The target is the rice two-component response regulator ORR12: MSSPHVLVVDDTLVDRHVVSMALMRHNVRVTAVESVMQALMFLDSEHDVNMIVSDYCMPDMTGYDLLMEVKKSPKLAHLPVVIASSDNIPERIRKCLDGGAKDYILKPVKIVDLPRILNYI

The starting binder is a 90-residue minibinder: SFLKQLENAVKYYREQGESDEIAIEVLFGVFLESIQKGDRKAAEKTVKFIYKEFKDKRNDPIYKKEREGIKKAAEEKGLLDVFKLALLNN

Here is the predicted structure of the unmutated complex.
């Protein structure tokens, strides 16, 4: 059986590598992209992604914008989306969860939390 | 800042009780991507930080492995001059 495949979306070079390495150490295949547009282009092609982990604050489009595009697409709406953000802002958390995100977690994403996050798959 | 991001990555693994091997792998991954993108400034900052932070581990197998992996990738991308320049500027 192939291992799970997570799409990581984060415009911050270092953070993207930190999250990706943490996931890979949990036997997860990772595709990492820098923007919502790159994520949507990747998801528009043939793929086997099982989960999206996305930052919130990115240039041009936010993780919420990505969430909305994913959830409105009949082919993608089943994908769990987890938002990872530096900001503990209750309004933003509620907006993401009401929009269909499986979770909103504060960065840095802790290694001890990865099994719980991966259970959303 | 970029340098603060590098510092925070090392802190992240140390605070969770992980060995420096994981941080070394991550930072060499950052260096590799910087080279692949032609981002000379990020590449120079990253390799200088790696050298300064982990010079006591230069002979560890993981450090040697990651360094050799970067050299090979730089050859494939035609960026050996950036790789060599960064090594000379420590």
């Amino acid at each position: 059986m192939s291992s799970p495949h997570v799409l990581v979306v984060d415009d911050t070079l270092v953070d993207r590598h930190v999250v990706s390495m943490a996931l890979m150490r949990h036997n997860v295949r990772v595709t990492a992209v820098e923007s919502v547009m790159q994520a949507l282009m990747f998801l528009d092609s043939e793929h086997d992604v099982n989960m999206i982990v996305s930052d919130y604050c990115m240039p041009d489009m936010t993780g919420y914008d990505l969430l909305m595009e994913v959830k409105k697409s009949p082919k993608l709406a089943h994908l769990p989306v987890v938002i990872a953000s530096s900001d503990n802002i209750p309004e933003r958390i509620r907006k993401c969860l009401d929009g269909g995100a499986k979770d909103y977690i504060l960065k840095p994403v802790k290694i001890v939390d990865l099994p719980r996050i991966l259970n959303y798959i | 800042s970029f340098l603060k991001q590098l510092e925070n990555a090392v802190k992240y693994y140390r605070e969770q009780g992980e060995s420096d091997e994981i941080a070394i792998e991550v930072l060499f991954g950052v260096f590799l991507e910087s080279i692949q993108k032609g981002d000379r400034k990020a590449a120079e900052k990253t390799v200088k930080f790696i050298y300064k932070e982990f010079k006591d581990k230069r002979n560890d197998p993981i450090y040697k492995k990651e360094r050799e992996g970067i050299k090979k990738a730089a050859e494939e991308k035609g960026l050996l001059d950036v790789f060599k320049l960064a090594l000379l500027n420590n």

The site centres on a target helix that presents the hydrophobic residues L13, V14, V18 and M21 alongside R16, H17 and R25. Target E34 lies at one edge, and the stretch from P108 to I111 at another. The binder meets this surface with its first two helices and the loop between them. Every complex described here is modelled, so both structures and binding outcomes are predictions, not measurements. All substitutions are in the binder.

## Design 1

Q: Binder Q5 rests against target V14, while binder G29 only grazes target H17. Does combining Q to W at position 5 with G to Q at position 29 improve binding, or is it a liability?

A: It's a large predicted liability, and the binder can no longer be placed reliably on the target. Either larger side chain might crowd the interface, but their effects cannot be separated. We keep the starting design.

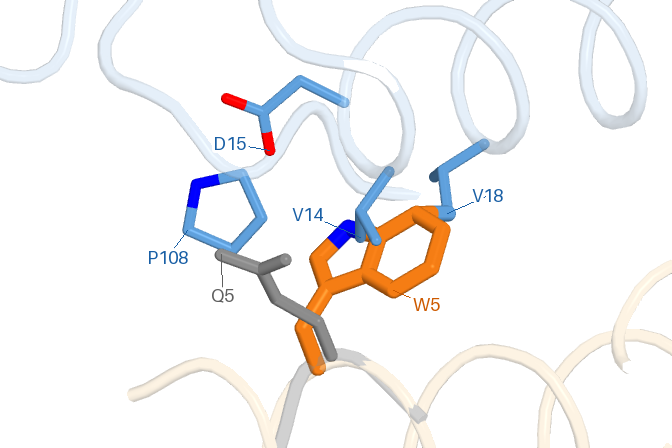
Q to W at position 5, with the old binder laid onto the new pose, shows the old side chain in gray, the new in orange, and target V14, D15, V18 and P108 in blue. Throughout, dashed lines are the polar contacts of just the one model drawn; some don't hold up in repeat predictions, and the text doesn't count them.

## Design 2

Q: In the binder's first helix, F2 covers target L13 and V14, and Q5 also meets V14. Is a variant with F to Q at position 2 and Q to F at position 5 worth pursuing for binding?

A: No, it is predicted to bind far worse, and no dependable complex emerges. The swap preserves composition, which suggests that the placement of aromatic and polar groups around target V14 matters. Neither substitution is kept.

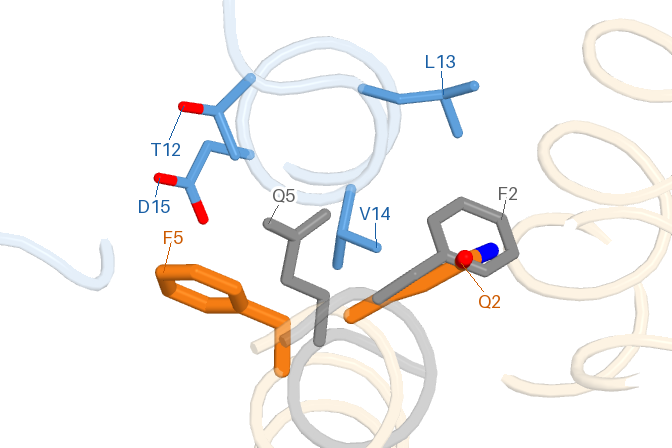
F to Q at position 2 and Q to F at position 5 appear beside target T12, L13, V14 and D15.

## Design 3

Q: Binder E25, in the second helix, lies against target M21. With E to R at position 25, does the variant bind less well than the starting design?

A: No, it is predicted to bind slightly better and becomes the best design so far. The arginine still meets target M21, and binder Y13 now reaches that methionine too. Better packing there may outweigh the like charge of the target's own R25 nearby.

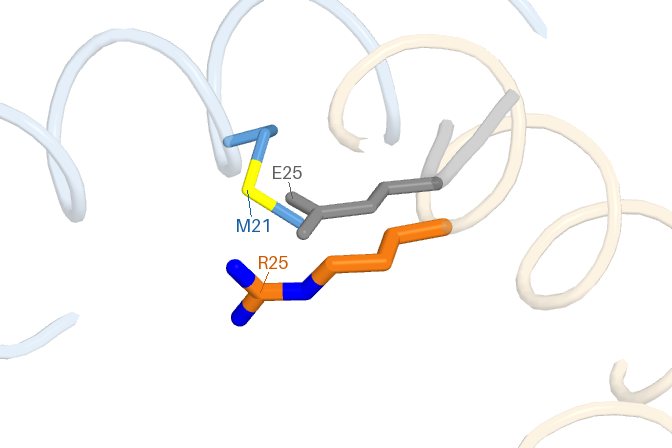
E to R at position 25 is shown with target M21.

## Design 4

Q: Binder Y12, in the first helix, contacts target V18, P108 and I111 and hydrogen-bonds to the backbone of V109. Does Y to F at position 12 improve binding, or is it a liability?

A: Neither; the prediction is neutral. Phenylalanine loses the hydrogen bond but keeps the packing and extends it to target V109 and K110, so the hydroxyl seems dispensable. The substitution is not adopted.

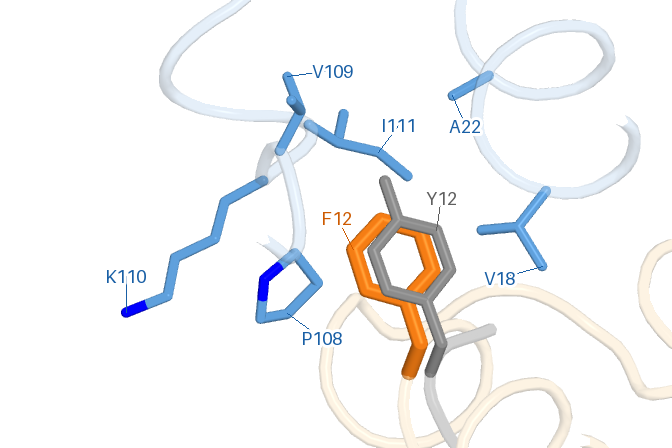
Y to F at position 12 is shown with target V18 and P108 through I111.

## Design 5

Q: Take the same tyrosine, seated between target V18 and the P108 loop. Is Y to W at position 12 worth pursuing?

A: Not for binding, which is predicted to stay about the same. Tryptophan leans on target P108, V109 and K110 but leaves V18 and I111, and binder Y13 loses its contacts with target V18 and M21. Added contact with the loop may offset those losses. We keep tyrosine.

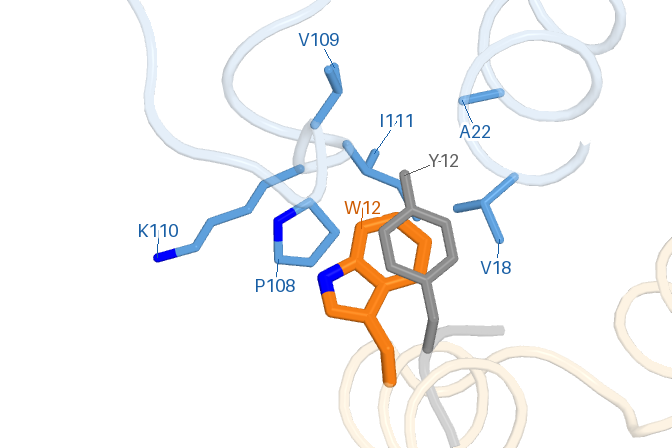
Y to W at position 12 appears among target V18, A22 and P108 through I111.

## Design 6

Q: Binder V26, in the second helix, nestles among target H17, V18 and M21. With V to H at position 26, does the variant bind less well than the best design so far?

A: Yes, far less well by prediction, with no trustworthy binding arrangement. A rigid, polar ring probably fits poorly into this largely hydrophobic spot. Valine stays.

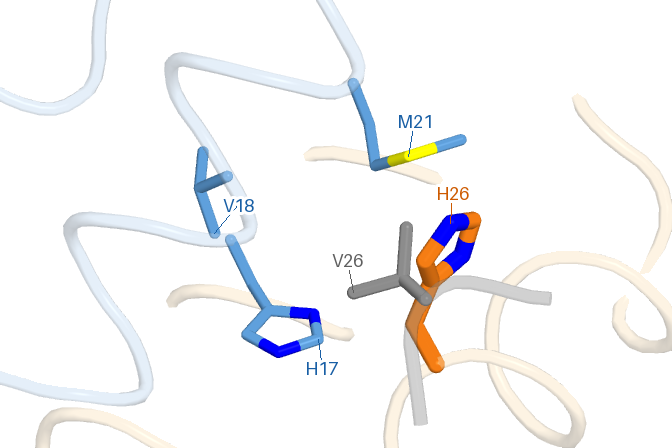
V to H at position 26 is shown with target H17, V18 and M21.

## Design 7

Q: Binder G29, in the second helix, has no side chain and scarcely reaches target H17. Does G to Y at position 29 improve binding, or is it a liability?

A: It's a predicted liability, so glycine stays. Tyrosine gains contact with target H17 and M21, and binder R25 is no longer close to target R25. Both changes look favorable, so the contacts don't explain the result; perhaps the bulky ring strains the fit between the helices.

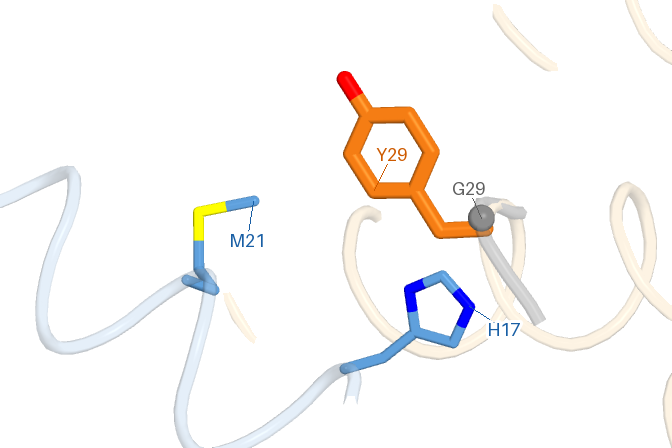
G to Y at position 29 appears beside target H17 and M21.

## Design 8

Q: Binder Y12 spans target V18 and the P108 loop, and binder G29 skims target H17. Is a variant with Y to M at position 12 and G to T at position 29 worth pursuing?

A: Not for binding; the prediction hardly changes, and neither is kept. Methionine contacts target V18, P108 and K110, while threonine touches and hydrogen-bonds to target H17. Binder Q16 gains target K110, but binder Y13 loses target V18 and M21. The gains and losses may cancel.

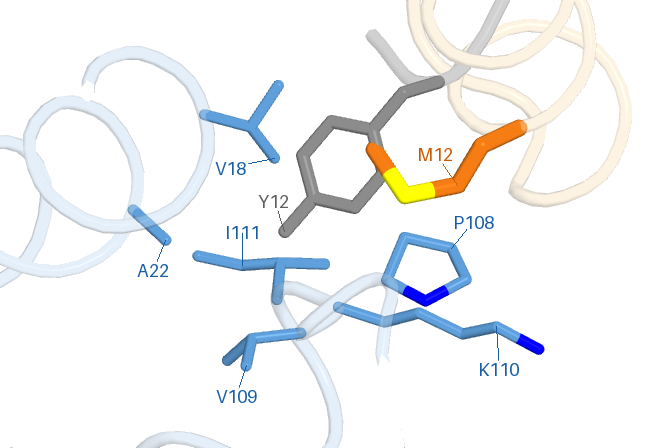
Y to M at position 12 is shown with target V18 and P108 through I111.

## Design 9

Q: Binder Y12 meets target V18 and the P108 loop, binder Q16 meets target I111, and binder I22 meets target R25. With Y to F at position 12, Q to E at position 16 and I to V at position 22, does the variant bind less well than the best design so far?

A: No, it is predicted to bind slightly better, and all three carry forward. Phenylalanine contacts target V18, P108 and K110, valine retains target R25, and glutamate just brushes target K110 and I111. Its negative charge may suit that lysine. The phenylalanine substitution was neutral alone, but no single change can be credited here.

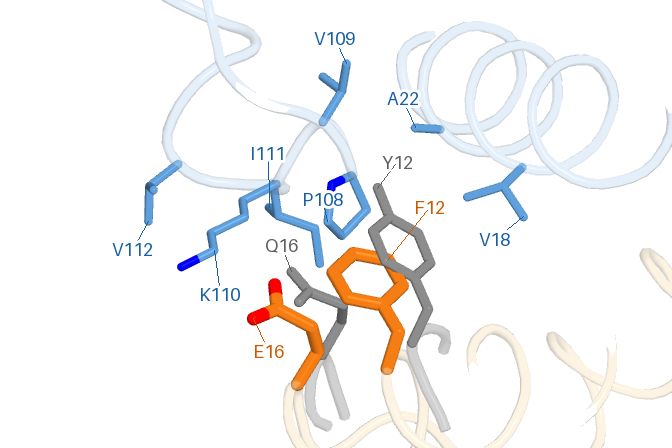
Y to F at position 12 and Q to E at position 16 appear with target V18 and P108 through V112.

## Design 10

Q: Return to binder V26, amid target H17, V18 and M21. Does V to M at position 26 improve binding, or is it a liability?

A: Neither; it's neutral in the model, and valine stays. Methionine keeps target H17 and V18 but loses M21. Binder E18 gains target I111, while binder V30 loses target V14. The contrast with histidine suggests that extra size is tolerable when the side chain is flexible and nonpolar.

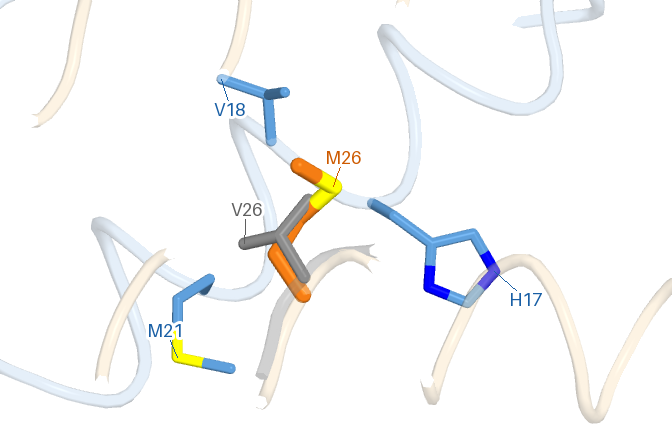
V to M at position 26 is shown with target H17, V18 and M21.

## Design 11

Q: Binder K37 forms a salt bridge with target E34 but sits near the positive target R16. Binder L79, in the fifth helix, has no lasting target contact. Is a variant with K to N at position 37 and L to M at position 79 worth pursuing?

A: Not for binding, which is computed to be about the same. Neither new residue holds onto the target, and binder L6 loses target V14. Removing the lysine may give up an attraction and a repulsion together. Neither substitution is kept.

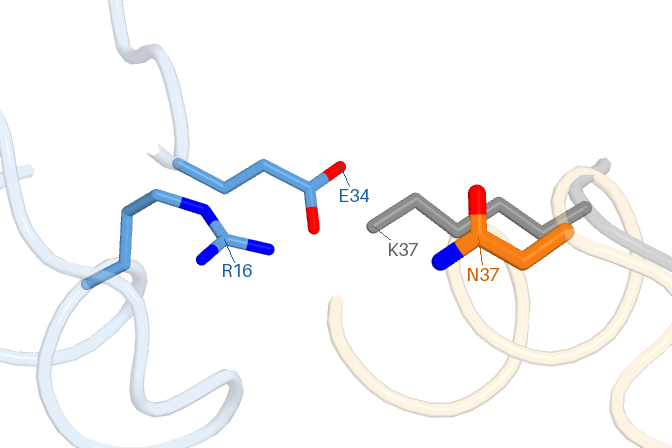
K to N at position 37 appears with target R16 and E34.

## Design 12

Q: Binder L6, in the first helix, presses against target V14. With L to W at position 6, does the variant bind less well than the best design so far?

A: Yes, it is expected to bind far less well, and its placement becomes uncertain. The broad indole ring probably needs more room than this position offers. Leucine stays.

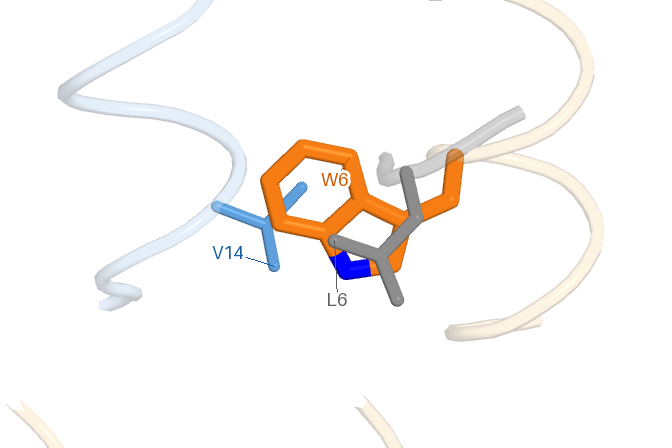
L to W at position 6 is shown with target V14, with the old binder laid onto the new pose.

## Design 13

Q: Binder V30, in the second helix, sits against target L13, V14 and H17. Does V to L at position 30 improve binding, or is it a liability?

A: It's a large predicted liability, leaving no reliable complex. Leucine is also hydrophobic, but it is longer and branches farther from the backbone, so shape is the likely problem. Valine stays.

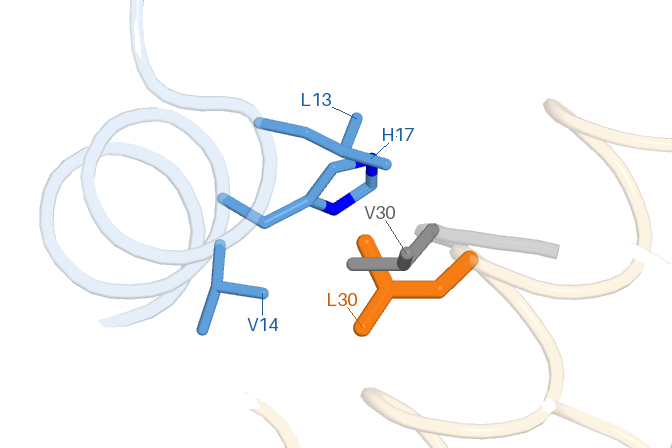
V to L at position 30 appears among target L13, V14 and H17.

## Design 14

Q: Binder Q5 lies along target V14. Is Q to I at position 5 worth pursuing for binding?

A: No, predicted binding is far worse, with no convincing placement, so glutamine stays. Tryptophan and phenylalanine here each came with a second change, but this design isolates the position. A slender, flexible side chain with a polar tip may suit it better than a bulky hydrophobic one.

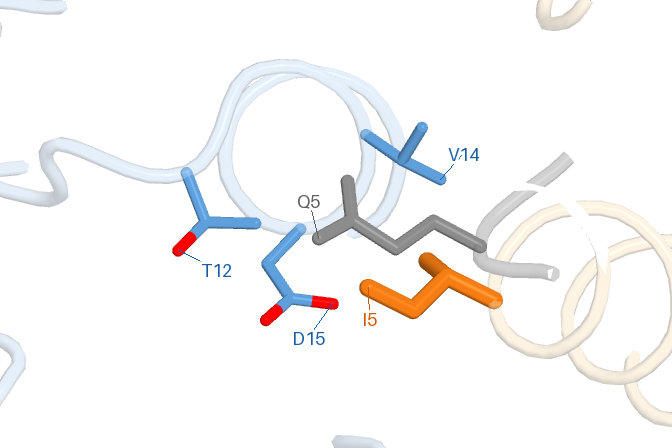
Q to I at position 5 is shown with target T12, V14 and D15.

## Design 15

Q: Binder E44, in the third helix, makes no sustained contact with the target. With E to R at position 44, does the variant bind less well than the best design so far?

A: Yes, less well in the prediction, and glutamate stays. Arginine also remains off the interface, and binder E18 gains target I111, so the contacts offer no explanation. The charge reversal might act through the binder's fold or overall charge.

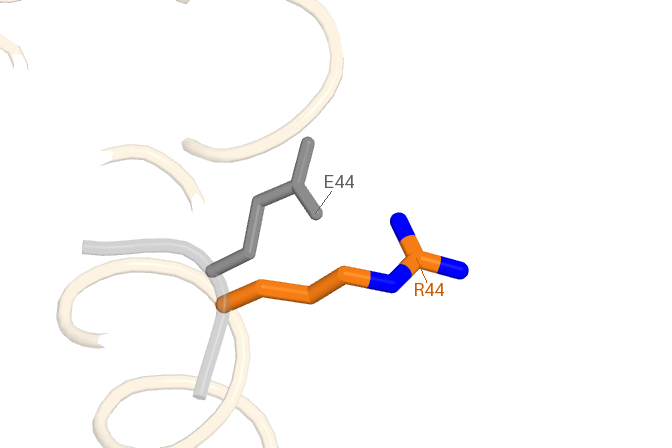
E to R at position 44 is shown with no target residue close enough to draw.

## Design 16

Q: Binder F49 and L87, in the third and fifth helices, both lack stable target contacts. Does combining F to V at position 49 with L to F at position 87 improve binding, or is it a liability?

A: Neither; it's predicted to be neutral, and neither is kept. Both positions remain off the interface, although binder F12 loses target V18 and binder V30 loses target V14. Changes elsewhere in the fold may subtly shift the binding helices.

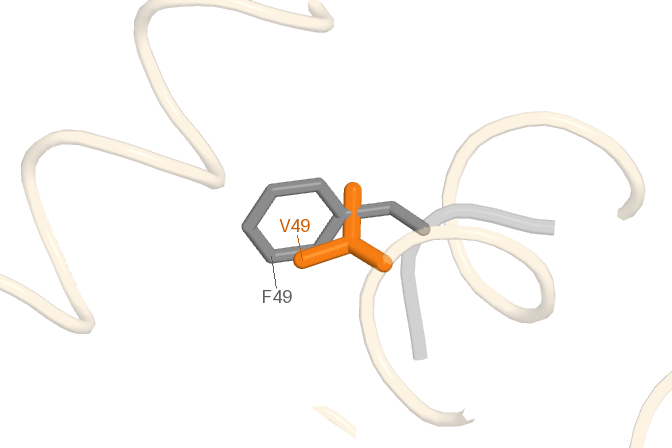
F to V at position 49 is shown without target residues, as none is near enough.

## Design 17

Q: Binder F2 covers target L13 and V14, while binder V47, in the third helix, has no persistent target contact. Is a variant with F to L at position 2 and V to A at position 47 worth pursuing for binding?

A: Yes, it is predicted to bind better, and both are kept. Leucine only lightly meets target L13 and V14, alanine stays off the interface, and binder Q5 gains target T12. Smaller side chains may let the first helix settle more comfortably, though neither substitution is tested alone.

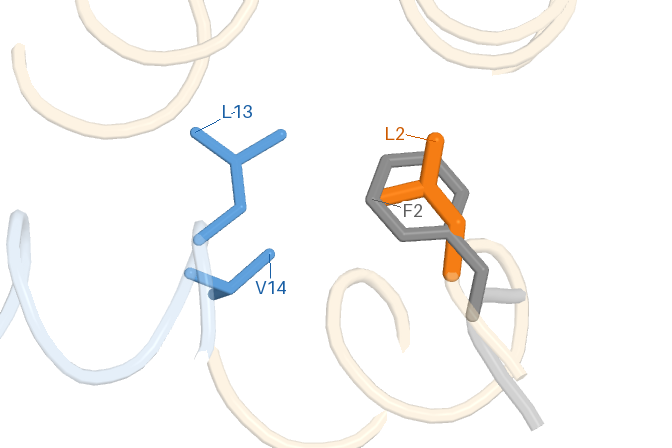
F to L at position 2 appears beside target L13 and V14.

## What the target wants

Design 17 is the best overall and is predicted to bind far better than the start. It carries F to L at position 2, Y to F at position 12, Q to E at position 16, I to V at position 22, E to R at position 25 and V to A at position 47.

Its sequence is: SLLKQLENAVKFYREEGESDEVAIRVLFGVFLESIQKGDRKAAEKTAKFIYKEFKDKRNDPIYKKEREGIKKAAEEKGLLDVFKLALLNN

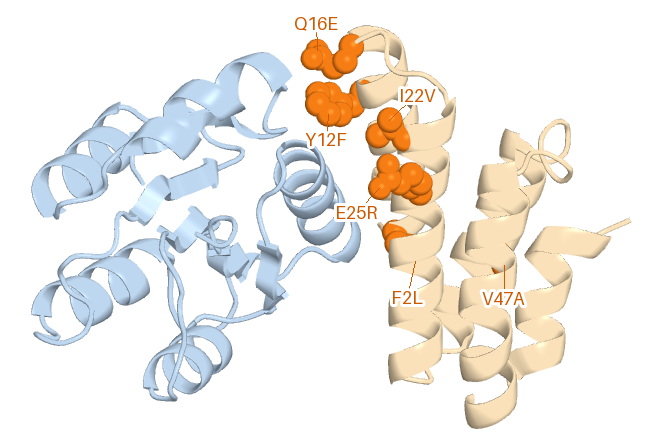
The final complex shows the target in pale blue, the binder in pale orange, and side chains that differ from the start as orange spheres.

In this confidently modelled interface, binder Q5, L6, V26 and V30 cover target L13, V14, H17 and M21. The predictions favor glutamine at position 5, leucine over tryptophan at 6, valine or methionine at 26, and compact valine at 30. Binder F12 and Y13 cover target V18, with F12 also reaching the P108 loop; position 12 tolerates several aromatic or hydrophobic side chains.

Around this centre, binder R25 meets target M21 and is slightly favored over glutamate. Binder E16 meets target K110, and binder V22 meets target R25. Binder E18 and E33 form salt bridges with target R16 or R25, E18 pairing with R25 and E33 with R16, though neither glutamate is tested by substitution. The bridge from binder K37 appears dispensable.

The predictions argue against bulky hydrophobic residues at binder position 5, tryptophan at 6, histidine at 26, tyrosine at 29, leucine at 30 and arginine at 44. Above all, they favor modest side chains that fit closely around target V14 and H17 over larger ones that add bulk there.